Target, a thioesterase from Myxococcota: MPTNEELLRGWPIRVPREVSWGQMDAFGHVNNTVYFRWFEDARLALFHEVGWLSTMEETGVGPILAHTRAVFRRPLAWPADLVVAVRVEDVADDRFTTLYRVVSAGELVAEGDGRVISYAYREGKKAPIPGAVAKALRAIG

Starting design, a 77-residue minibinder: MIFEFEFIDKKGKKYDIQLIVFENEGGNEVIAIYAKSSDPEKNYLPDDEVKELFKAVDKFLEERGYDLDEPTPGARI

The binder's third strand pairs with a target strand around Thr68 and Ala70. Its first helix lies over the target's Arg69 and Val71, and its tail reaches target Leu44, Phe47 and Pro63. All structures and changes in binding here come from computation, not measurement. Swaps are always in the binder, and each round is compared with the current lead, initially the starting design.

## Round 1

Could p.Val30Asn + p.Val57Ile + p.Asp69Val give the binder a tighter hold on the target?

Result: No, a looser hold is predicted. Valine at loop position 69 gives up salt bridges to target Arg95 and Arg115 and a backbone hydrogen bond to Lys126, a plausible cost. Asn30 trades packing on target Thr68 for a hydrogen bond, while position 57 still only grazes the target.

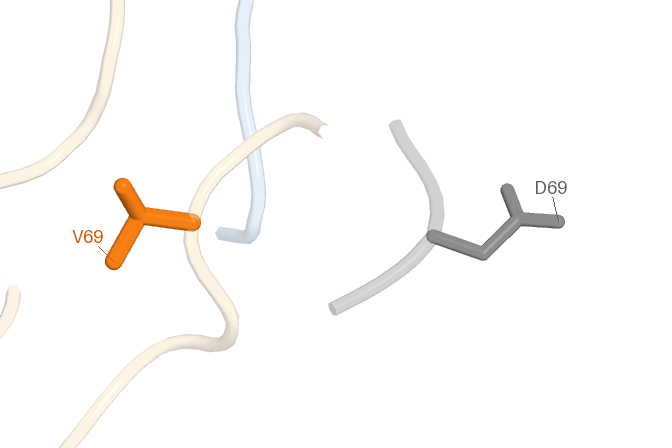
Close-up of p.Asp69Val, old side chain gray and new orange, with the old binder overlaid on the new pose and no target residue (otherwise blue) near enough to draw. Only one of the repeated predictions is pictured each time, with dashes for its possible hydrogen bonds; the text counts only contacts that most of the models share.

## Round 2

Is the p.Asp58Asn + p.Leu68Phe variant worth pursuing for binding?

Result: No, it is predicted to bind far worse. On the helix, neutral Asn58 reduces a salt bridge with target Arg69 to a hydrogen bond. Phe68 keeps leucine's contacts with target His67, but binder Pro71 loses target Ile117. Lost charge or added bulk could be responsible.

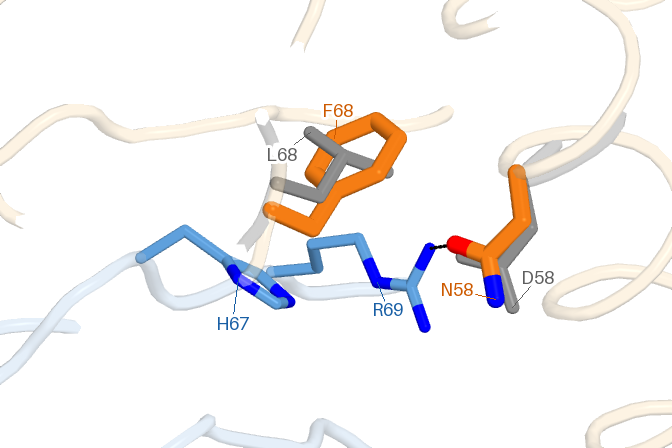
p.Leu68Phe and p.Asp58Asn with target His67 and Arg69.

## Round 3

Up, down or flat: how does p.Glu29Leu + p.Ile77Phe affect binding?

Result: Up, by prediction, and this becomes the current lead. The terminal Phe77 keeps target Leu44, Phe47 and Pro63 and adds Leu53 and Met56. Fuller coverage of this greasy patch may outweigh the loss of its backbone bond to target Arg43 and of binder Arg76's salt bridge to Glu40. Leu29 keeps the same strand contacts, though it may also contribute.

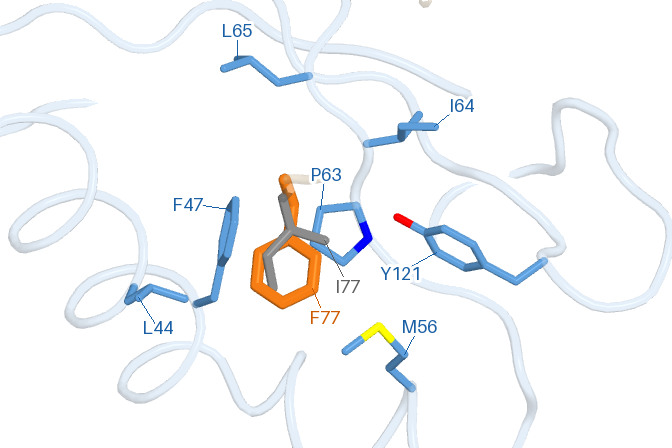
p.Ile77Phe among target Leu44, Phe47, Met56 and Pro63.

## Round 4

Is complex formation favoured or disfavoured by p.Ile33Met + p.Asp69Glu?

Result: Disfavoured in the model. The contacts hardly explain it: Met33 keeps its packing and strand pairing, and Glu69 retains both salt bridges, although binder Pro46 loses a backbone bond to target Arg73. Methionine may suit a strand less well than beta-branched isoleucine.

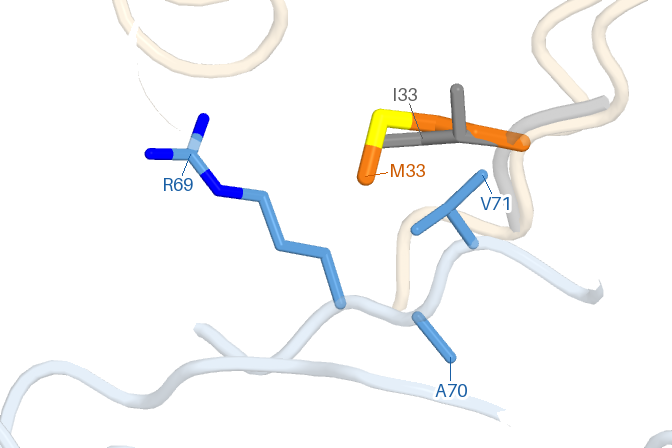
p.Ile33Met beside target Arg69, Ala70 and Val71.

## Round 5

Could p.Leu29Glu + p.Ile33Met + p.Phe54Val tighten the binder's hold?

Result: No, the predicted hold is much looser. Phe54 spans target Arg69, Val71, Gly112 and Asp113, whereas little valine just brushes Arg69 and Asp113. Met33 loses a backbone bond to target Phe72, and Glu29 undoes a lead swap without altering its contacts, so blame may be shared.

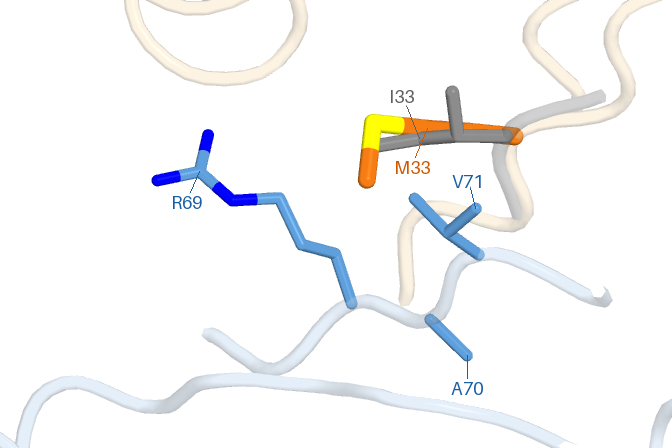
p.Ile33Met with target Arg69, Ala70 and Val71.

## Round 6

Does p.Glu25Asp + p.Tyr34Phe + p.Lys51Ile merit pursuing?

Result: Not for binding, which is predicted to stay about the same. Without a hydroxyl, Phe34 loses the hydrogen bond to target Asn32 but still rests on Phe72. Ile51 exchanges a salt bridge with target Glu89 for packing on Leu99, and position 25 loses only a marginal contact. These polar contacts seem dispensable or compensated here.

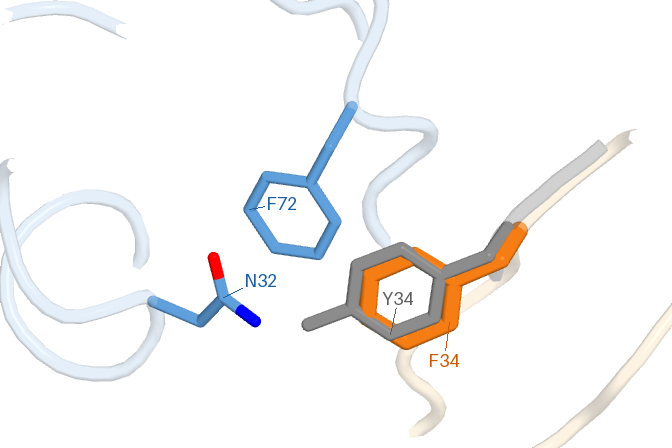
p.Tyr34Phe near target Asn32 and Phe72.

## Round 7

Does binding go up, go down or stay flat with p.Pro46Ser + p.Asp47Glu?

Result: Roughly flat, as modelled. Ser46 loses a backbone bond to target Arg73. The longer Glu47 switches its salt bridge from target Arg73 to Arg101 and no longer sits by the like-charged Glu111, perhaps an even trade.

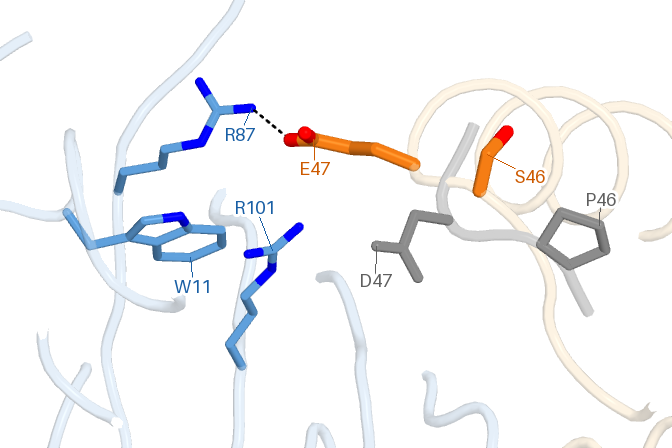
p.Asp47Glu and p.Pro46Ser with target Trp11, Arg87 and Arg101, the old binder overlaid on the new pose.

## Round 8

Does p.Leu53Met + p.Leu68Phe favour or disfavour the complex?

Result: It is predicted to disfavour it strongly. Met53 gains packing on target Val71 and Phe68 on His67, while binder Pro46 loses its bond to Arg73, which leaves so large a drop unexplained. Phe68 also featured in round 2, suggesting that the ring fits this loop poorly.

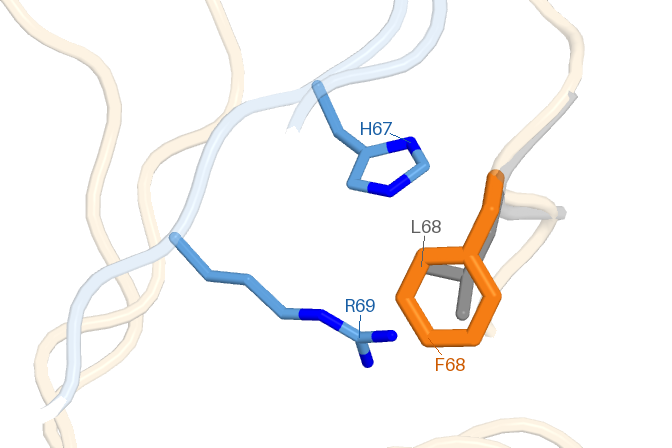
p.Leu68Phe beside target His67 and Arg69.

## Round 9

Might p.Glu25Arg + p.Val30Asn + p.Ile33Gln strengthen the grip?

Result: No, a far weaker grip is expected. Gln33 keeps its backbone bonds but stops packing on target Arg69 and Ala70, and Asn30 loses Thr68. Polar side chains probably serve this paired strand less well than nonpolar ones. Arg25 finds no steady partner.

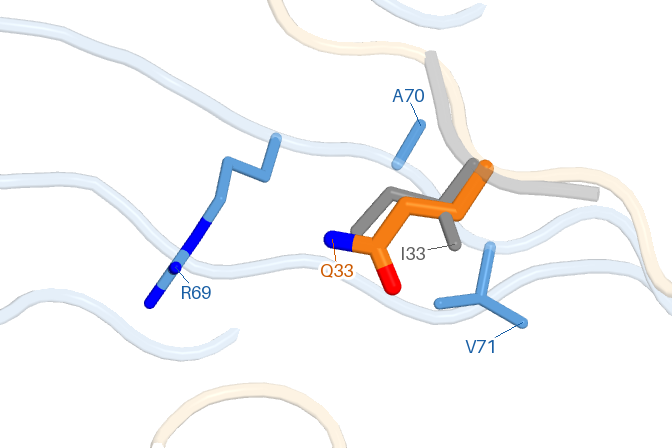
p.Ile33Gln with target Arg69, Ala70 and Val71.

## Round 10

Is p.Tyr44Glu + p.Lys51Arg + p.Asp69Trp worth taking further?

Result: Yes, it is predicted to bind better and becomes the current lead. Glu44 replaces packing on target Arg73 with salt bridges to Arg73 and Arg74, and Arg51 keeps the bridge to Glu89. Trp69 surrenders two salt bridges but packs on target Arg95, Phe96, Arg115 and Ile117, while binder Asp58 picks up Arg115. A broad ring can lie against arginines and may repay the lost charge as valine could not, but no swap is isolated.

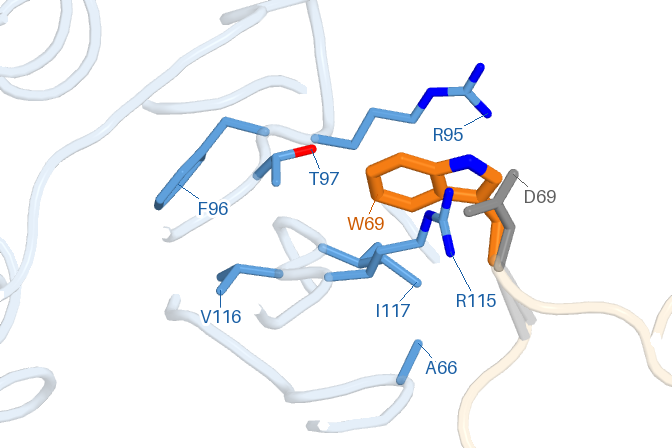
p.Asp69Trp among target Arg95, Phe96, Arg115 and Ile117.

## Round 11

Up, down or flat for binding with p.Ile8Thr + p.Val30Ala + p.Pro46Thr?

Result: About flat, the prediction says. Position 8 has no steady contact either way, and position 46 still only skims target Arg73. Ala30 reaches target Phe36 as valine does, so a small nonpolar group appears sufficient.

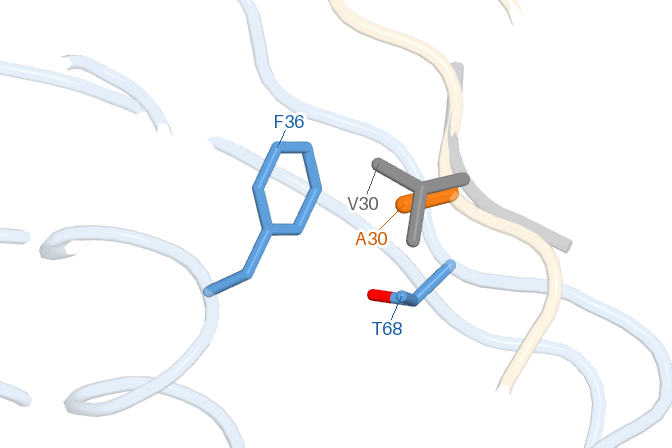
p.Val30Ala near target Phe36 and Thr68.

## Round 12

Is the complex favoured or disfavoured by p.Pro46Thr + p.Arg51Lys + p.Asp58Ser?

Result: Heavily disfavoured, as computed. Ser58 offers one hydrogen bond to target Arg69 where aspartate bridges both Arg69 and Arg115, and binder Leu68 loses its packing on both His67 and Arg115. Thr46 was just tolerated and Lys51 still pairs with target Glu89, so the missing carboxylate is the main suspect.

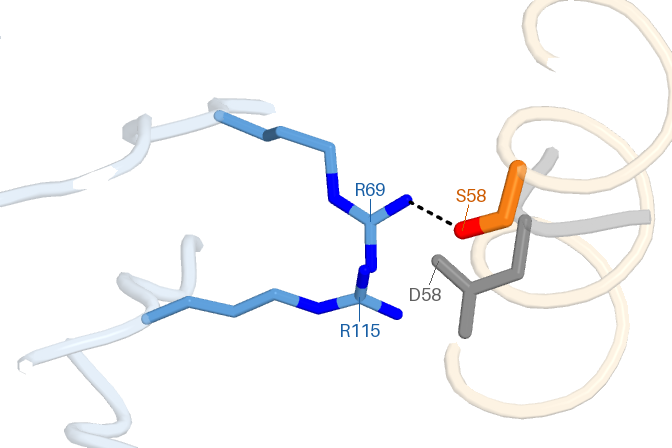
p.Asp58Ser with target Arg69 and Arg115.

## Round 13

Could p.Val30Trp + p.Asp58Glu + p.Ala75Leu give a tighter hold?

Result: No, a much looser one is modelled. Glu58 keeps the charge yet bridges only target Arg115, so length seems to matter too. Trp30 adds target Thr33 and Arg37, but Leu75 scarcely meets Ile64, and binder Trp69 loses Phe96 and Lys126. The extra bulk may unseat the binder.

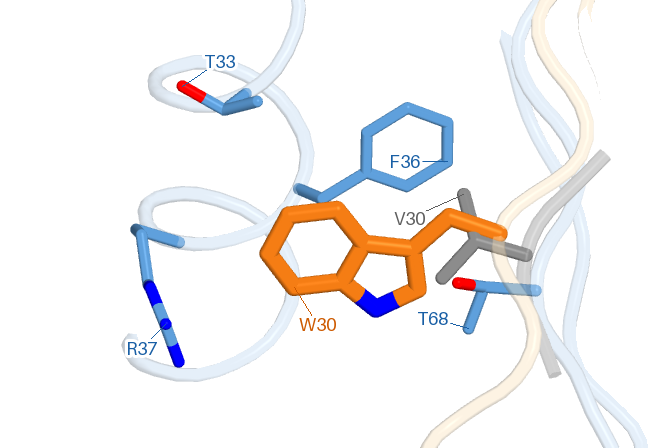
p.Val30Trp beside target Thr33, Phe36, Arg37 and Thr68.

## Round 14

Is the p.Glu44Ala + p.Arg51Leu + p.Pro71Thr variant worth pursuing?

Result: No, predicted binding is far worse. Ala44 abandons target Arg73 and Arg74, and Leu51 leaves Glu89 for Leu99. Thr71 keeps proline's packing, but binder Glu70 loses its bridge to target Lys126. Since a similar trade at 51 was tolerated in round 6, the lost acid at 44 or a floppier tail seems the likelier cause.

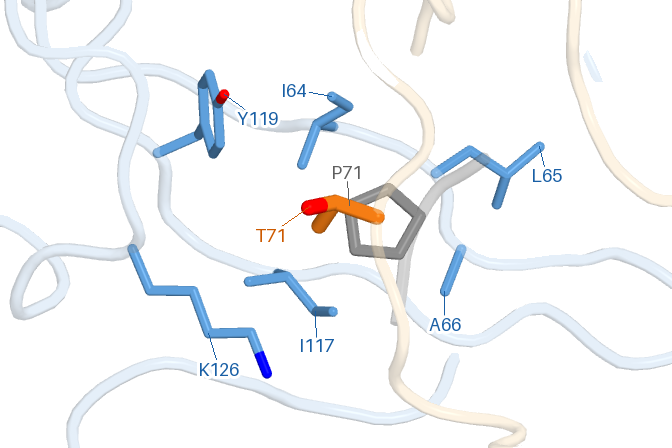
p.Pro71Thr near target Ile64, Ile117 and Lys126.

## Round 15

Which way does p.Arg51Lys + p.Leu68Glu move binding: up, down or flat?

Result: Sharply down, by prediction. Glu68 gains a salt bridge to target Arg115 but loses His67, and binder Asp58 loses Arg115, as though the two acids compete. Lys51 keeps target Glu89, yet it also appeared in round 12, so a cost from losing arginine remains possible.

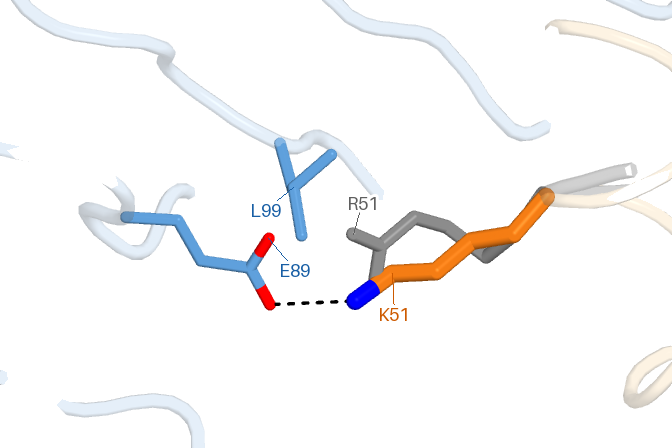
p.Arg51Lys with target Glu89 and Leu99.

## Round 16

Is complex formation favoured or disfavoured by p.Ala32Glu + p.Val50Leu + p.Phe54Leu?

Result: Neither; it is predicted to be largely unaffected. Leu54 keeps only target Arg69, but Leu50 picks up Val71 and Glu32 adds packing on Phe36. These gains may cover for the missing ring, or leucine may simply be large enough where valine was not.

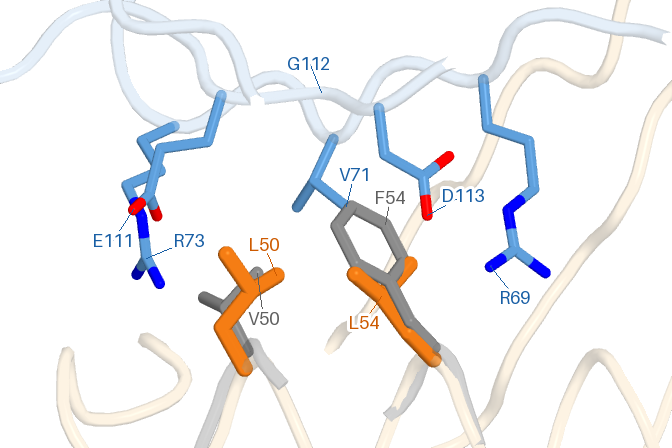
p.Phe54Leu and p.Val50Leu by target Arg69, Val71, Glu111, Gly112 and Asp113.

## What the target wants

The best design by prediction is that of round 10, carrying p.Glu29Leu + p.Tyr44Glu + p.Lys51Arg + p.Asp69Trp + p.Ile77Phe: MIFEFEFIDKKGKKYDIQLIVFENEGGNLVIAIYAKSSDPEKNELPDDEVRELFKAVDKFLEERGYDLWEPTPGARF

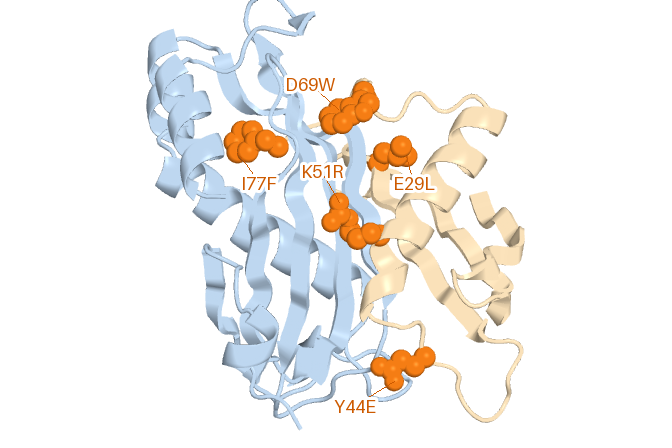
The whole final complex, target pale blue and binder pale orange, with side chains that differ from the start as orange spheres.

Because swaps came in groups, each preference is an inference. The predictions favour a mostly nonpolar binder strand paired with target Thr68 and Ala70, with isoleucine at 33 and valine or alanine at 30. On the helix, they favour a sizeable hydrophobic residue at 54, aspartate at 58 between target Arg69 and Arg115, and probably arginine at 51 facing Glu89.

In the binder's loops, they favour glutamate at 44 for target Arg73 and Arg74, leucine at 68 against His67, tryptophan at 69 against Arg95 and Arg115, and phenylalanine at 77 on the patch around Phe47. Binder positions 8 and 46 look permissive. The modelled results argue against replacing Asp58 or Ile33, putting a ring or an acid at 68, shrinking 54 to valine, or making 30 polar or bulky.